Biochemist: We have a nanobody against a DUF6922 domain-containing protein from unclassified Candidatus Rokubacteria.

The target sequence, possibly just one domain, is: MTPACYHALSVSLPATLHPLFWDCQPEDLDPEAHAPFILERVLEYGTLAGARWALGTYGPDRVAVFLRTRGTRTLSRKTLAFWTLLLGLEDEACFEKSSLDHSRRFWNY

The starting nanobody is: QVQLVESGGGLVQAGGSLRLSCAASGFTVSKADMYWYRQAPGKEREWVAAIFKFGSDTEYADSVKGRFTISRDNAKNTVYLQMNSLKPEDTAVYYCYVWLGRKYWGQGTQVTVSA

How does it sit?

Structural biologist: Mostly against a helical stretch of the target. Numbering each chain sequentially, without an antibody scheme, the binder's Y35 in CDR1 rests on target D61 and V65 and hydrogen-bonds to the backbone of target R62. In CDR2, F52 lies against R62 and V65, and E59 against V65. Framework W47 covers target V65, R68 and T69, while Y97 in CDR3 leans on D61 and hydrogen-bonds to it. Framework E44 sits near another negative charge, target D91. All structures and binding effects here are computed, not measured.

Biochemist: Does F52E bind more or less avidly than the starting design?

Structural biologist: Far less avidly, by prediction. The ring lay against target R62 and V65, whereas the glutamate design cannot be placed with confidence. An acid might seem a good partner for arginine, but it probably cannot replace a broad nonpolar surface beside valine.

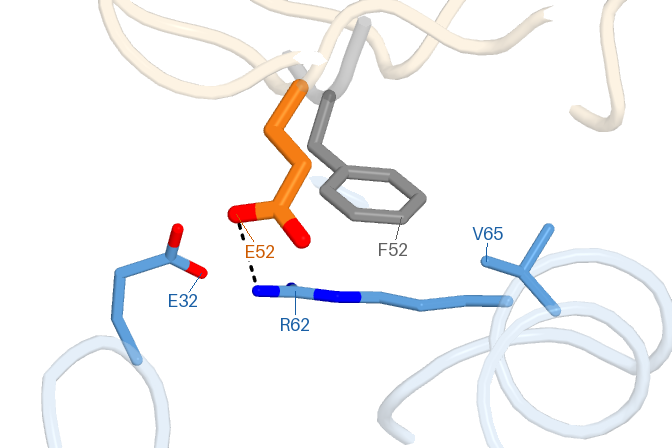
F52E near target E32, R62 and V65, with the old side chain gray, the new one orange and target residues blue. Throughout, dashed lines are the polar contacts of just the one model drawn; the description keeps to bonds found in a majority of the models.

Biochemist: What is the net effect of Y35T?

Structural biologist: A large predicted loss, with no reliable binding arrangement. Threonine keeps a hydroxyl but is probably too short to span target D61 and V65 or reach the R62 backbone as tyrosine does.

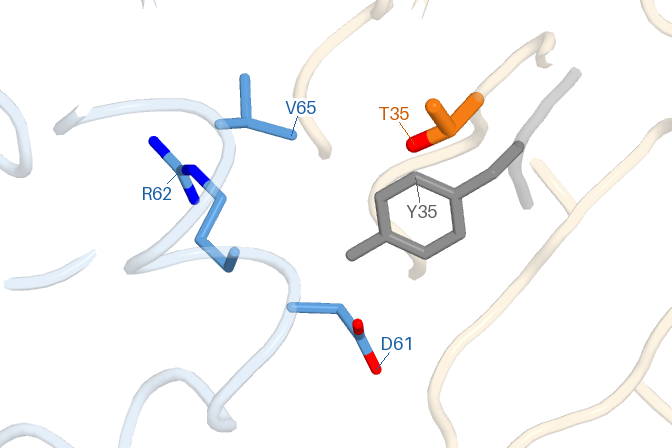
Y35T with target D61, R62 and V65.

Biochemist: Up, down or flat for F52I?

Structural biologist: Down, in the prediction. Isoleucine keeps the contact with target R62 but loses V65. Elsewhere, binder D33 gains a salt bridge to R62, and binder K53 comes near that same positive charge. Hydrophobicity alone seems insufficient at 52.

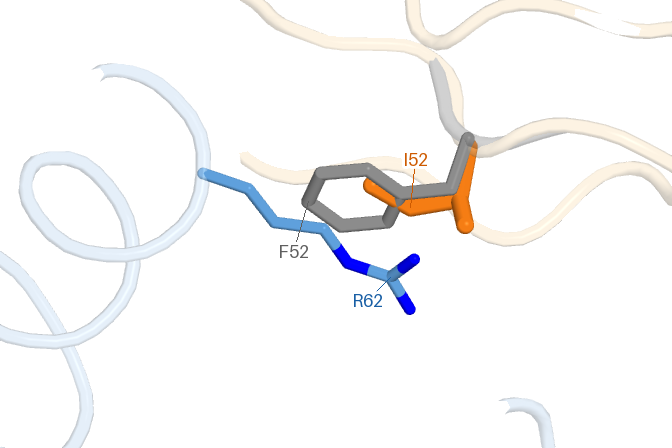
F52I with target R62, the old binder laid onto the new pose.

Biochemist: Would you expect Y35W to destabilise the complex?

Structural biologist: Yes, severely; no convincing placement emerges. Tryptophan is aromatic, but it is bulkier and lacks the hydroxyl. With threonine also faring badly, I infer that tyrosine's particular shape and hydrogen bonding suit target D61, R62 and V65.

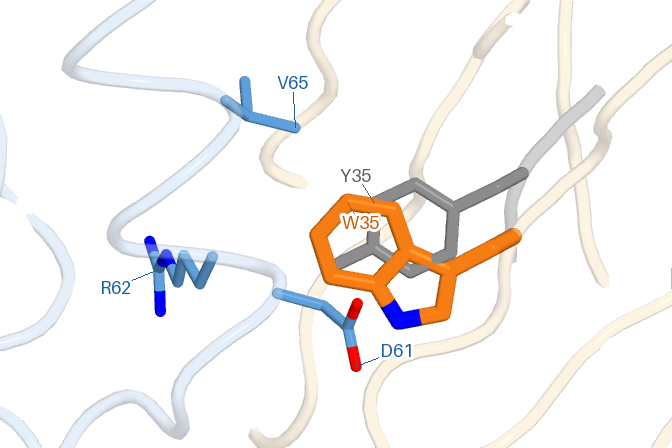
Y35W with target D61, R62 and V65.

Biochemist: Which way does binding move with D57S?

Structural biologist: Upward, as modelled, so this design becomes the current lead. The CDR2 aspartate made no consistent contact, and serine just brushes target E32 and R62. So light a touch explains little, though removing a negative charge near E32 may help.

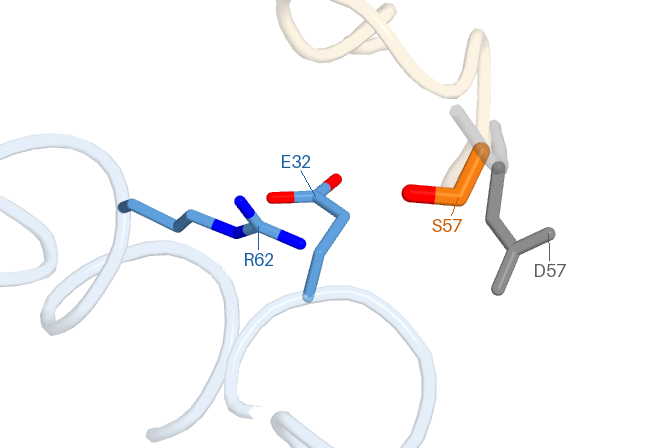
D57S with target E32 and R62.

Biochemist: With S57 in place, is F52I more or less avid than the current lead?

Structural biologist: It is predicted to be much less avid. Where phenylalanine lay against target R62 and V65, isoleucine now only grazes R62. A branched side chain apparently cannot bridge the two as the flat ring does.

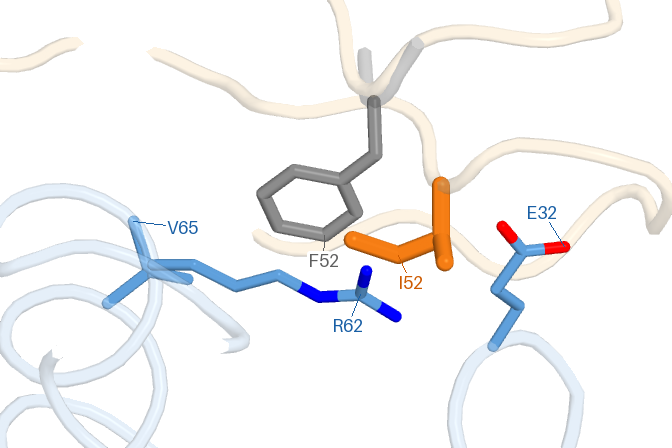
F52I with target E32, R62 and V65.

Biochemist: What does K53H do to binding overall?

Structural biologist: It gives a computed net loss. At this CDR2 position, lysine and histidine both just skim target E32, in a loop, but the binder settles differently. Lysine's reach and positive charge may suit that glutamate better than a shorter, mostly neutral histidine.

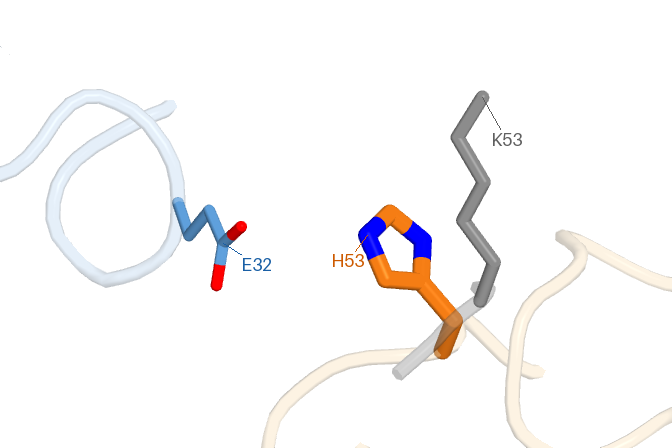
K53H with target E32.

Biochemist: And F54I: up, down or flat?

Structural biologist: Predicted binding goes down. This CDR2 phenylalanine has no persistent target contact in the current lead, while isoleucine rests against target E32. The design gains a contact and still fares worse, so the contacts do not explain it.

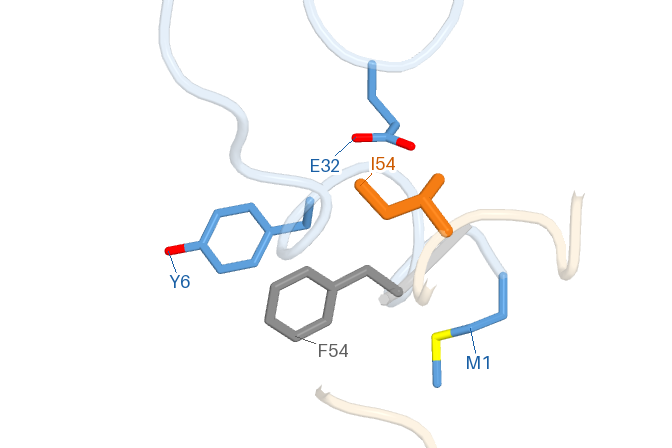
F54I with target M1, Y6 and E32.

Biochemist: Should E59L destabilise the complex?

Structural biologist: Yes, it is expected to, and greatly. The glutamate lay against target V65, so leucine might look a natural fit, yet the binder's position becomes uncertain. Perhaps the carboxylate helps beside this arginine-rich helix, although the contact itself does not show that.

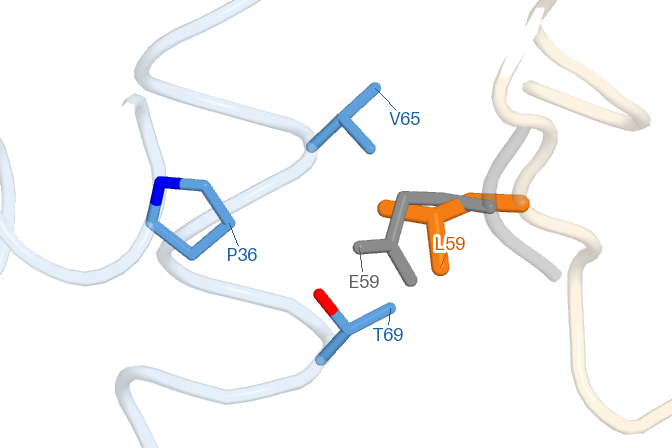
E59L with target P36, V65 and T69.

Biochemist: In which direction does F54P take binding?

Structural biologist: Neither; the prediction is about level, and the current lead keeps F54. Proline meets target E32, where phenylalanine had no lasting contact. Isoleucine did so too and fared worse, so touching E32 does not settle the outcome. The aromatic ring appears dispensable here, though the substitute matters.

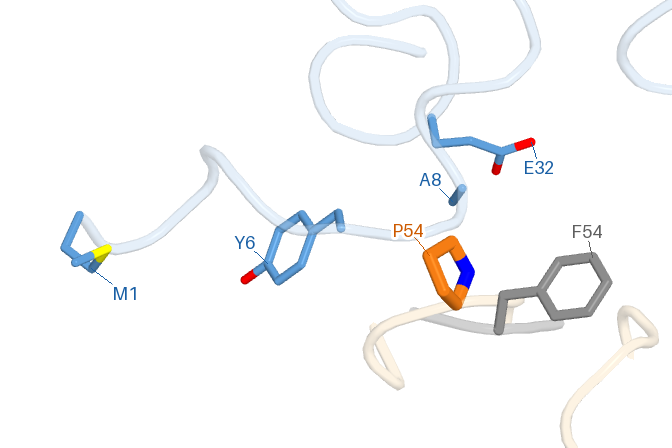
F54P with target M1, Y6, A8 and E32.

Biochemist: How avidly does F52L bind, compared with the current lead?

Structural biologist: Far less avidly, the prediction says. Leucine holds on to target R62 but gives up V65. Binder W99 picks up a contact with target P60, which evidently does not compensate. Like isoleucine, leucine seems unable to cover what the ring covers.

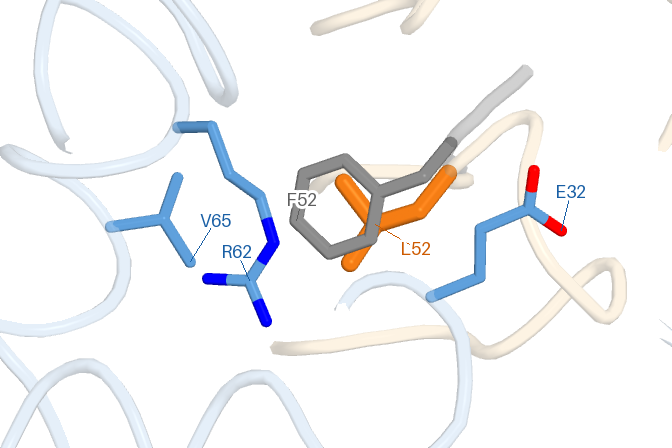
F52L with target E32, R62 and V65.

Biochemist: Is K53V a net gain or a net loss?

Structural biologist: A modelled loss. Lysine's faint contact with target E32 disappears, valine finds no regular partner, and the binder again repositions. Both replacements at 53 shorten the side chain and give up a dependable positive charge, so either feature could matter.

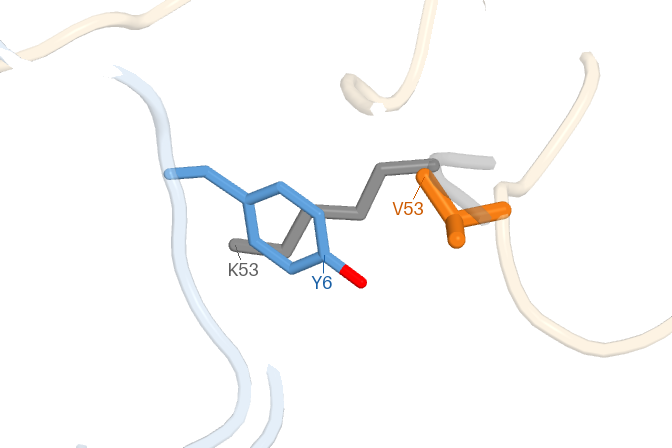
K53V with target Y6.

Biochemist: Does S56G send binding up or down, or leave it flat?

Structural biologist: Up, by prediction, and this becomes the current lead, carrying S57 with it. Neither serine nor glycine consistently touches the target, so contacts offer no explanation. Glycine allows backbone angles that other residues disfavor, which might ease the CDR2 turn.

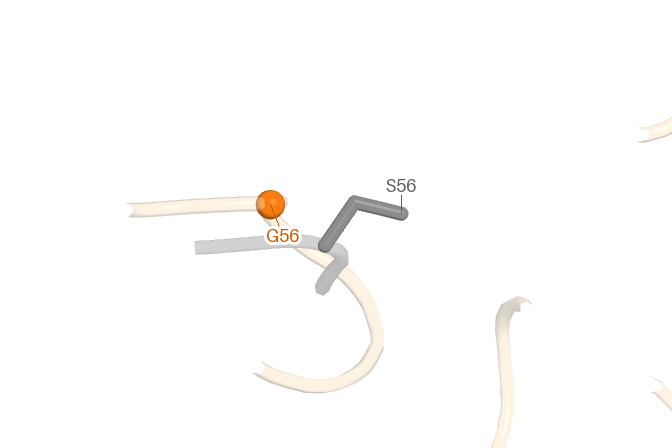
S56G, with no target residue close enough to be drawn.

Biochemist: Would you expect L100Q to make the complex less stable?

Structural biologist: No, it is predicted to be more stable, and Q100 joins G56 and S57 in the current lead. This CDR3 position has no sustained target contact before or after. A polar side chain may suit the loop's surroundings better, but that is conjecture.

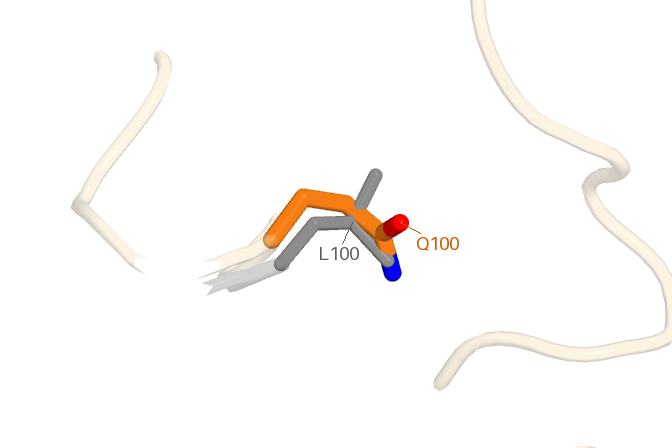
L100Q, with no target residue close enough to be drawn.

Biochemist: On that background, which way does F52L move binding?

Structural biologist: Sharply downward, as computed. Once more, leucine retains target R62 and loses the V65 contact that phenylalanine made. The replacements elsewhere do not seem to relax the need for the ring.

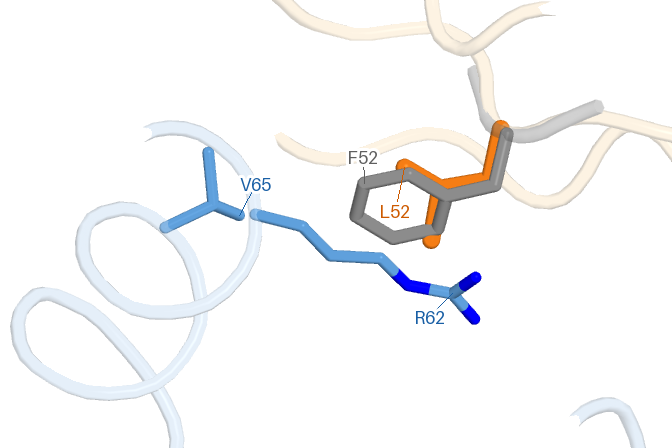
F52L with target R62 and V65.

Biochemist: Does D33L bind more or less avidly than the current lead?

Structural biologist: Much less avidly, in the prediction. This CDR1 aspartate forms a salt bridge with target R62 in the current lead, and with leucine there is no trustworthy placement. Leucine cannot pair with the arginine's charge, which likely accounts for the loss.

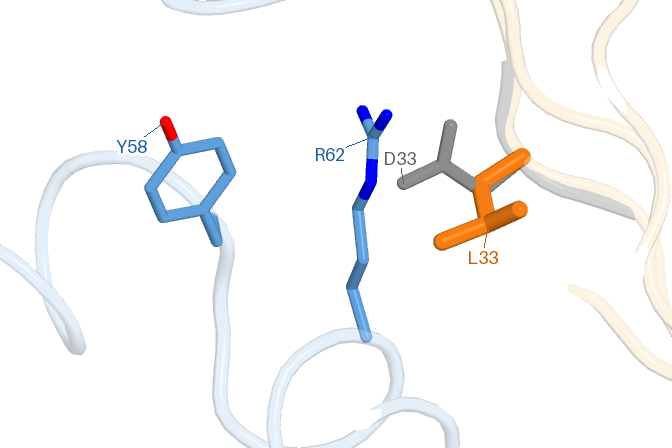
D33L with target Y58 and R62, the variant laid onto the earlier design's pose.

Biochemist: Which design comes out best overall?

Structural biologist: The one carrying S56G, D57S and L100Q. It is predicted to bind far better than the start, with a confidently modelled interface.

Its sequence is: QVQLVESGGGLVQAGGSLRLSCAASGFTVSKADMYWYRQAPGKEREWVAAIFKFGGSTEYADSVKGRFTISRDNAKNTVYLQMNSLKPEDTAVYYCYVWQGRKYWGQGTQVTVSA

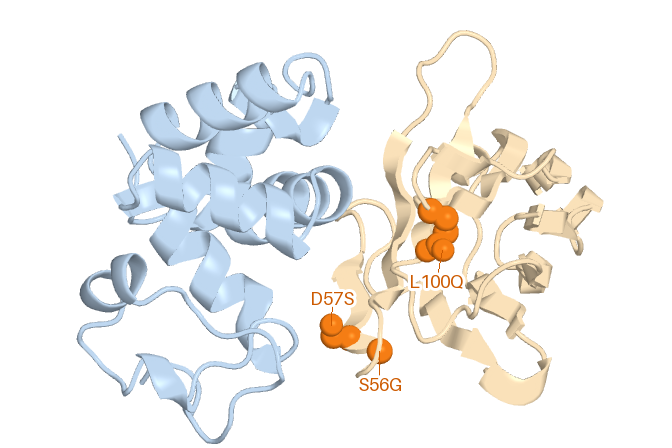
The whole final complex, target pale blue and binder pale orange, with side chains that differ from the start as orange spheres.

Biochemist: So what does this target want from a binder?

Structural biologist: The predictions favor close coverage of target D61, R62 and V65. On the binder, that means tyrosine at 35 for its fit and backbone hydrogen bond, phenylalanine at 52 to span R62 and V65, aspartate at 33 to pair with R62, and glutamate at 59 against V65. Lysine is preferred at 53; in the final model it and F54 both rest on target E32.

Binder W47 and Y97 keep their starting contacts, and binder D62 forms a salt bridge with target R73, but none was varied. Also untested are two like-charge pairings, binder E44 near target D91 and binder K65 near target R73.

The predicted gains come from loop positions with little or no target contact: glycine at 56, serine at 57 and glutamine at 100. The predictions favor keeping the central contacts intact and avoiding acidic or aliphatic side chains at 52, threonine or tryptophan at 35, leucine at 33 or 59, histidine or valine at 53, and isoleucine at 54.